Binder mutations against a PilZ domain-containing protein

A leucine exposed on a helix, with arginines on the turns to either side, marks the binding site on this PilZ domain-containing protein from Oceanospirillales. The sequence used may be one domain of the protein. All structures and binding effects here are model predictions, and experiments might show otherwise.

Target: MNQERRQYFRIDGKVAVDYKVITEDEMQHGRLPTQFQVSPFFLLLTQLQEFSHDSSYQLRKIAQRDPLVASYLENMNNKIDAIAHAIAKSDVEFENLSTQKINLSEGGMSFFSKESIPENSYLALKVVFEETYTGLLIYGQVLYSGEEEEDGQYKIGIEFSDMPESSRLIVARYILTSQARDRQLNDEQY

Starting binder: SRELLDILLRIFKEYVEEVEEEGKLTEEGVDKVFDKLDDLKYDFDDDIDFEEIFDIFFDILDEYLR

The binder was a three-helix miniprotein of 66 residues. Its Ile11, Phe12 and Tyr15 on helix 1, and Phe54, Phe57 and Phe58 on helix 3, gathered around that leucine, the target's Leu176. Nearby, binder Glu3, Glu14 and Asp55 formed salt bridges with target Arg168, Arg173 and Arg183, respectively. Each design added mutations to the template, meaning the best binder so far, and was compared with it. Mutated residues always belong to the binder.

1. The first design changed Asp49 to Glu, Phe54 to Ser and Phe58 to Tyr. Asp49 had grazed target Gln7, Phe54 had lain against target Phe9, Ile175 and Leu176, and Phe58 against target Leu176, Gln179, Ala180 and Arg183. The result was far less likely to bind, by the model, and had no reliable placement. Serine probably left a hydrophobic patch uncovered, though the other mutations may have contributed.

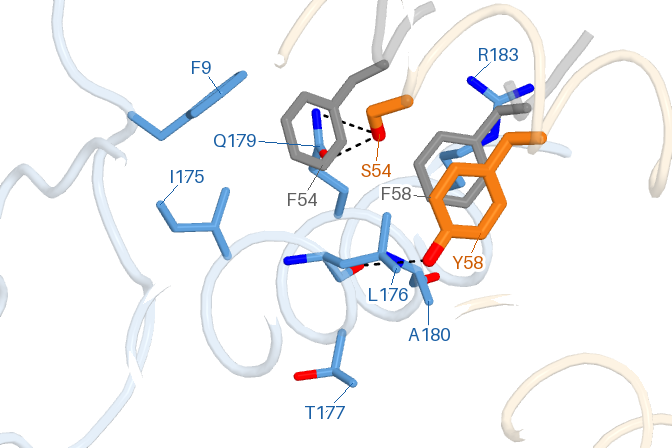
Phe58 to Tyr and Phe54 to Ser near target Phe9, Ile175, Leu176 and Arg183, with old side chains gray, new ones orange and target residues blue. Throughout, dashed lines are the polar contacts of just the one model drawn; only those that persist from model to model count as bonds in the text.

2. Arg10 went to Tyr and Ile11 to Val. Arg10 had touched target Leu169, hydrogen-bonded to His53 and paired with Glu165, but sat near the like-charged Arg173. Ile11 had contacted target Leu169, Ala172, Arg173 and Leu176. The modelled interface improved, and this became the template. Tyr10 rested on His53 and Leu169, while Val11 gave up only Leu169. Relief of charge repulsion may have outweighed the lost polar bonds, although neither mutation was tried alone.

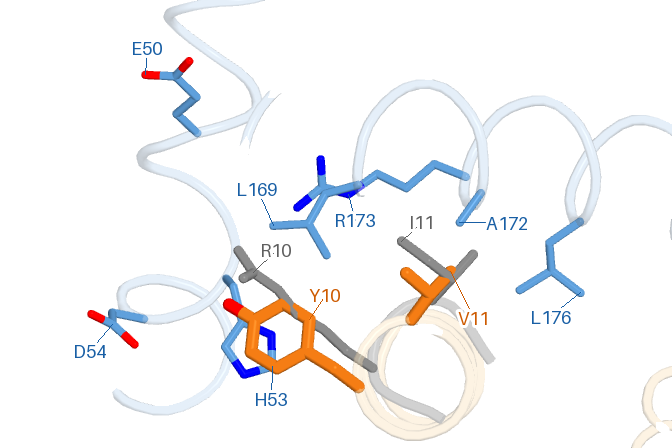
Arg10 to Tyr and Ile11 to Val beside target His53, Leu169, Ala172 and Arg173.

3. Tyr10, lying on target His53 and Leu169, returned to Arg, and Phe50, which met target Gln7, Phe9, Ser105 and Glu106, became Leu. The pair was expected to hurt badly. No dependable pose emerged, perhaps because a positive charge was back near Arg173 while a broad aromatic contact had shrunk.

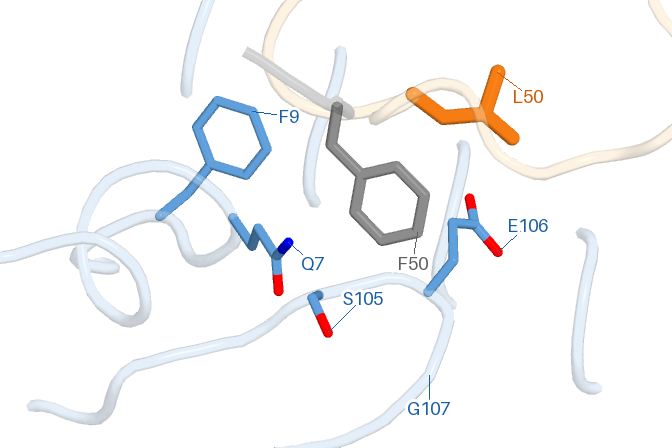
Phe50 to Leu, overlaid on the template's pose, near target Gln7, Phe9, Ser105 and Glu106.

4. This design combined Ile7 to Tyr, Leu8 to Ile and Phe58 to Ser. Ile7 had leaned on target Arg168, Leu8 had brushed Ala172, and Phe58 had covered the target from Leu176 to Arg183. The modelled interface deteriorated sharply, leaving the binder's position uncertain. Losing hydrophobic bulk at position 58 was a plausible cause, but not an isolated one.

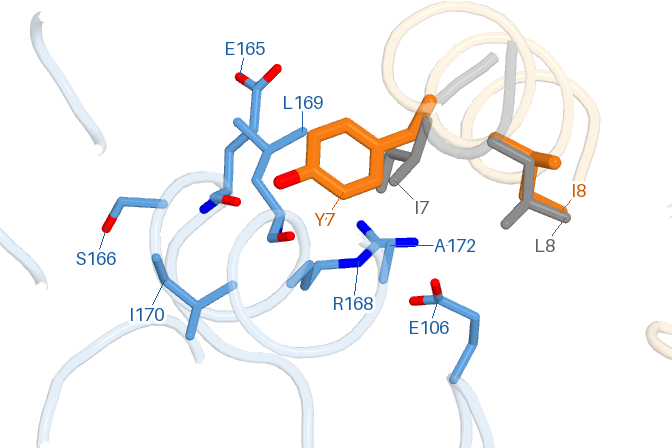
Ile7 to Tyr and Leu8 to Ile, set on the template's pose, near target Arg168, Leu169 and Ala172.

5. Lys24, a loop residue just reaching target Gln184, became Trp, and Phe34, with no lasting target contact, became Gln. By the model, binding was much less likely, and no convincing complex formed. The contacts did not explain this. Phe34 may have been supporting the binder's own fold.

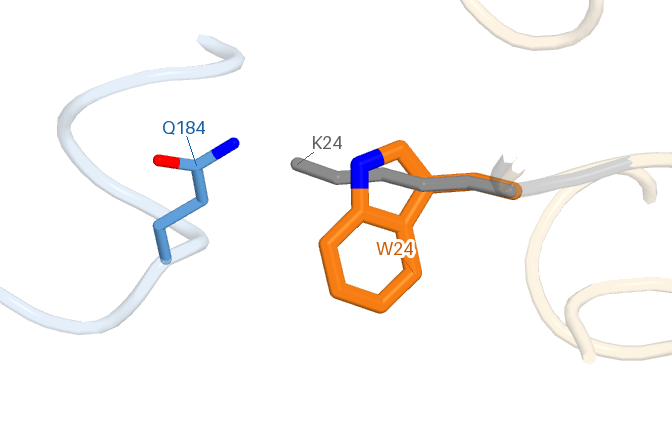
Lys24 to Trp, placed on the template's pose, beside target Gln184.

6. Tyr10 to Arg was paired with Glu17 to Asp. The tyrosine had sat against target His53 and Leu169, and the glutamate had skimmed target Ser56 and Arg60. These mutations were expected to hurt greatly, and the model could not settle on a pose. Arginine may again have been repelled by Arg173, and aspartate is both shorter than glutamate and less suited to a helix.

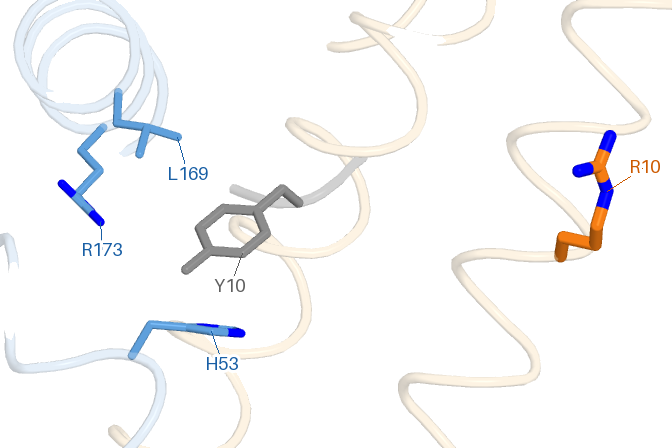
Tyr10 to Arg, shown on the template's pose, among target His53, Leu169 and Arg173.

7. The mutations were Ile7 to Phe, Glu51 to Thr and Phe54 to Asn. Ile7 had touched target Arg168, Glu51 had grazed target Phe9, and Phe54 had spanned target Phe9, Ile175, Leu176 and Gln179. The modelled interface deteriorated. In a shifted pose, Phe7 met Leu169 and Arg173, and Thr51 made only light contact. Asn54 hydrogen-bonded to Gln179 and kept Leu176 but left Phe9 and Ile175, suggesting that a polar bond was a poor substitute for the ring.

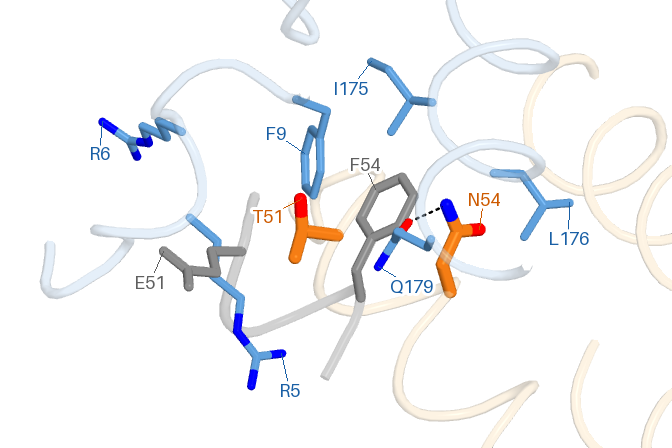
Phe54 to Asn and Glu51 to Thr near target Phe9, Ile175, Leu176 and Gln179.

8. Glu17 became Asp, Tyr42 became Glu and Asp55 became Glu. Glu17 had lightly touched target Ser56 and Arg60, Tyr42 had no regular partner on the target, and Asp55 had formed a salt bridge with target Arg183. The design was far less likely to bind, by the model, with no trustworthy pose. Positions 17 and 55 kept their charge, so side-chain length or a disturbed loop at position 42 may have mattered.

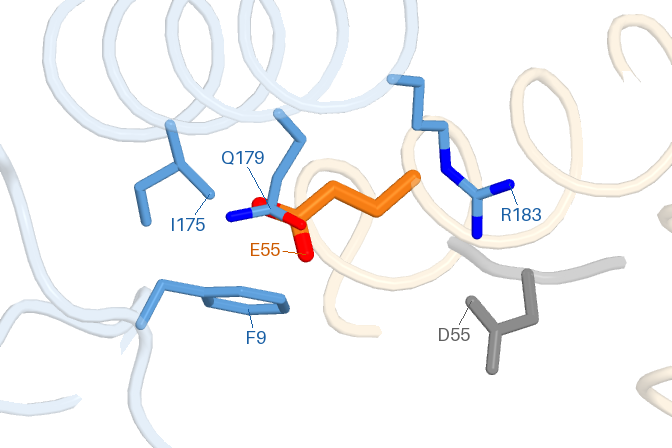
Asp55 to Glu, superposed on the template's pose, near target Gln179 and Arg183.

9. Tyr15, packed against target Leu176 and Ala180, went to Leu, while Glu51, at the fringe of target Phe9, went to Asp. A steep deterioration of the modelled interface followed, and the binder found no clear position. Leucine may have been too short to fill the ring's place, although the aspartate could also have weakened helix 3.

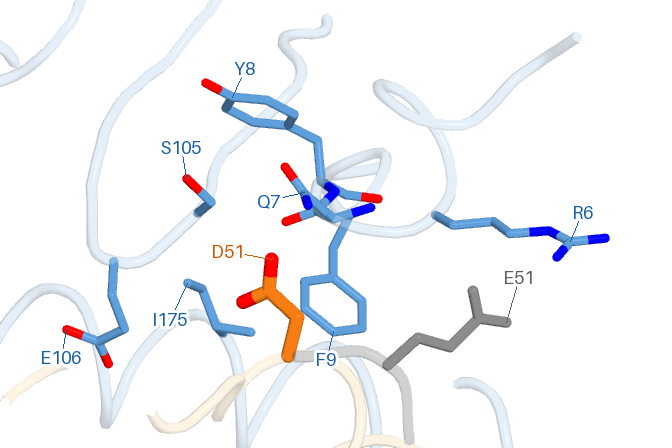
Glu51 to Asp, drawn on the template's pose, near target Gln7, Phe9 and Glu106.

10. Glu3 to Ile came with Glu27 to Gln and Val30 to Ala. Only Glu3 had held a steady contact, packing and forming a salt bridge with target Arg168. The combination was expected to hurt. Ile3 scarcely reached Arg168, Gln27 brushed target Arg60 and Gln64, and Ala30 stayed clear. Removing acids from beside a basic surface was a likely cost.

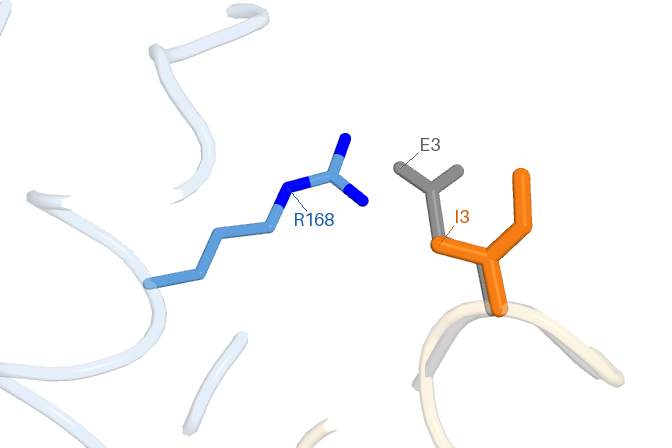
Glu3 to Ile beside target Arg168.

11. This design changed Tyr10 to Arg, Phe50 to Leu and Asp55 to Ser. Tyr10 had contacted target His53 and Leu169, Phe50 target Gln7, Phe9, Ser105 and Glu106, and Asp55 target Arg183. Binding became much less likely, by the model. The binder adopted a different pose, with Leu50 on target Glu165 and Leu169 and neither Arg10 nor Ser55 engaged. Every return to Arg10 had fared poorly, though always alongside other mutations.

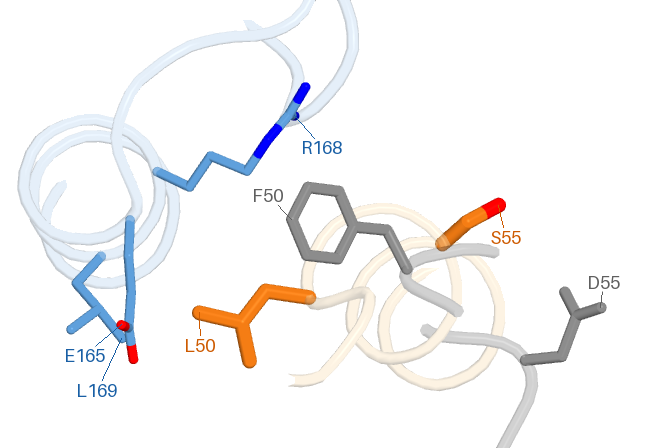
Phe50 to Leu and Asp55 to Ser near target Glu165, Arg168 and Leu169, with the old binder laid onto the new pose.

12. Glu20 went to Tyr, and Glu51 and Asp55 each went to Ser. Glu20 had made no stable contact, Glu51 had grazed target Phe9, and Asp55 had paired with target Arg183. The modelled interface improved, making this the template. Tyr20 lay against target Arg60, and Ser51 touched Phe9, hydrogen-bonded to target Gln7 and made a backbone hydrogen bond with target Gln179. Ser55 kept only faint contacts, and Glu3 lost its salt bridge to Arg168. The smaller side chains may have let helix 3 sit closer while the tyrosine extended the interface.

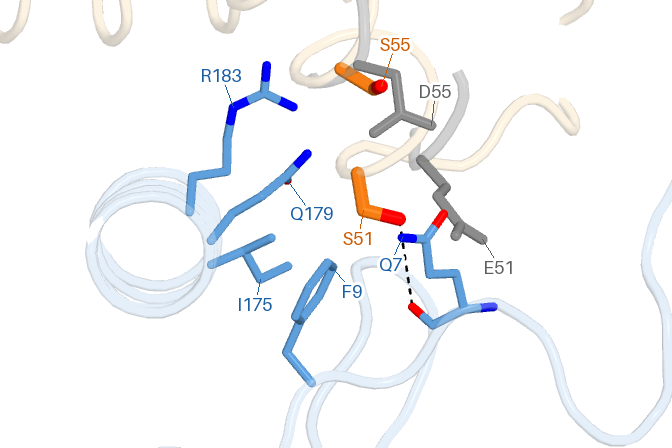
Glu51 to Ser and Asp55 to Ser near target Gln7, Phe9, Gln179 and Arg183, with the old binder laid onto the new pose.

13. Tyr20 became Val, Lys24 became Arg and Asp62 became Gln. Tyr20 had rested on target Arg60, Lys24 had brushed target Gln184, and Asp62 had formed a salt bridge with target Arg183. The set was expected to hurt severely. The pose moved, and none of the new residues held onto the target. Releasing Arg60 and Arg183 together probably loosened both sides of the interface.

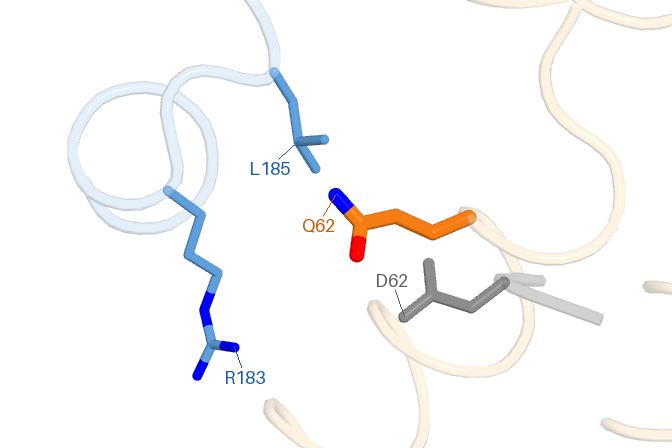
Asp62 to Gln near target Arg183 and Leu185.

14. On helix 1, Val11 went to Thr, Glu14 to Val and Tyr15 to Trp. Val11 had touched target Ala172, Arg173 and Leu176, Glu14 had met target His53 and paired with Arg173, and Tyr15 had covered Leu176 and Ala180. This design was far less likely to bind, by the model, and could not be placed with confidence. Added polarity in a hydrophobic contact, a lost salt bridge and a bulkier ring were all possible causes.

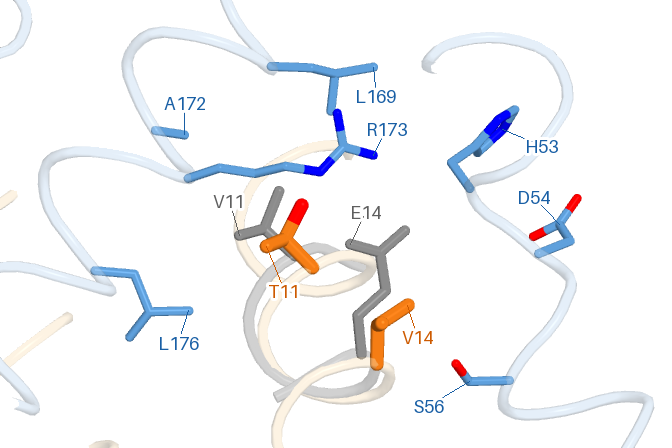
Val11 to Thr and Glu14 to Val, mapped onto the template's pose, near target His53, Ala172, Arg173 and Leu176.

15. The mutations were Ile7 to Phe, Leu37 to Val and Phe58 to Leu. Ile7 had lain on target Glu165, Arg168 and Leu169, Leu37 had no steady target contact, and Phe58 had met target Leu176, Gln179, Ala180 and Arg183. Together they were expected to help, and were carried forward. Phe7 additionally reached target Ala172, Leu58 kept its predecessor's partners, and Val37 stayed off the target. Ser55 gained hydrogen bonds to Arg183, and Tyr15 reached target Thr177. The helices may have seated more snugly. Phe7 had also appeared in design 7, where losing Phe54 could have masked any benefit.

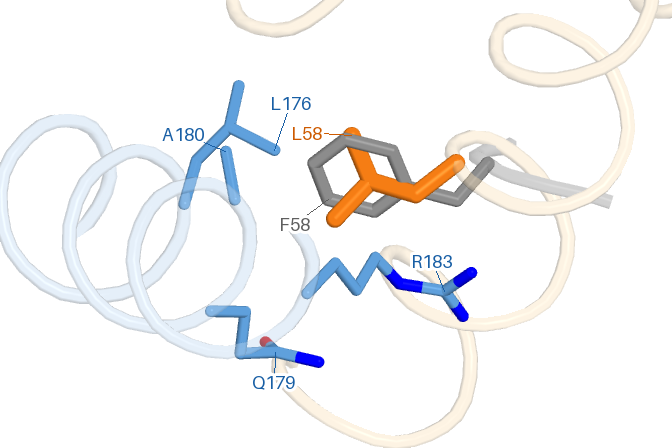
Phe58 to Leu among target Leu176, Gln179, Ala180 and Arg183.

16. Glu27 became Asp and Asp62 became Glu. Glu27 had packed against target Arg60 and Gln64, forming a salt bridge and a hydrogen bond respectively, and Asp62 had paired with target Arg183. The modelled interface was essentially unchanged in quality, so the template stayed. Glu62 kept its salt bridge while Asp27 only grazed Arg60, suggesting that these outer contacts tolerated changes in length.

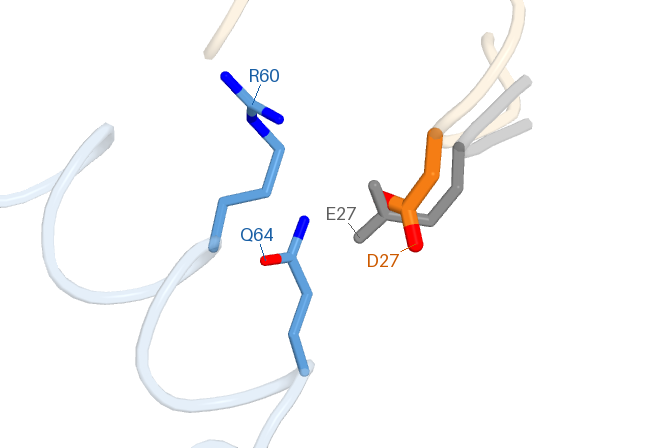
Glu27 to Asp near target Arg60 and Gln64.

The best binder was design 15, which accumulated the mutations of designs 2, 12 and 15. Its predicted interface was confident, and by the model it was far more likely to bind than the starting sequence.

Final binder: SRELLDFLLYVFKEYVEEVYEEGKLTEEGVDKVFDKVDDLKYDFDDDIDFSEIFSIFLDILDEYLR

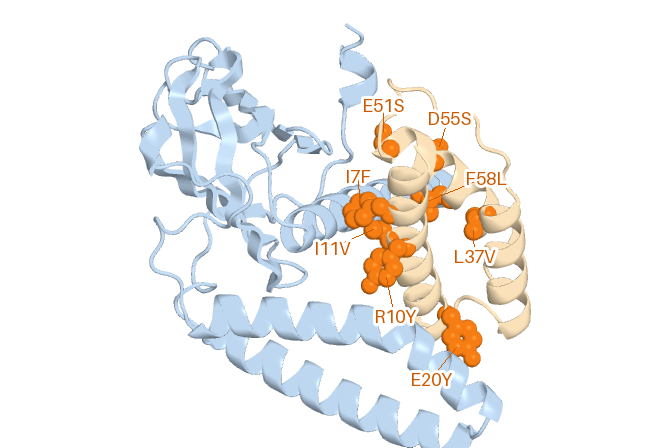
The final complex, with the target pale blue, the binder pale orange and side chains that differ from the start as orange spheres.

The predictions favored hydrophobic cover along the target helix from Leu169 to Ala180. Binder Phe12, Tyr15, Phe54 and Leu58 surrounded target Leu176, while Phe7, Tyr10, Val11 and Phe50 covered the stretch around target Leu169 and Ala172. The best designs kept rings at binder positions 10, 15, 50 and 54, small serines at 51 and 55, and phenylalanine or leucine at 58.

Around that center, the model favored partners for the target's arginines: binder Glu14 for Arg173, Asp59 and an acid at 62 for Arg183, and Tyr20 with Glu17 for Arg60. It argued against a return to arginine at position 10, polar residues at 54 or 58, and giving up the Arg60 and Arg183 contacts together. Binder Phe34 and Tyr42 also seemed safer left alone despite their lack of steady target contacts. Because mutations always came in groups, each of these preferences remains an inference.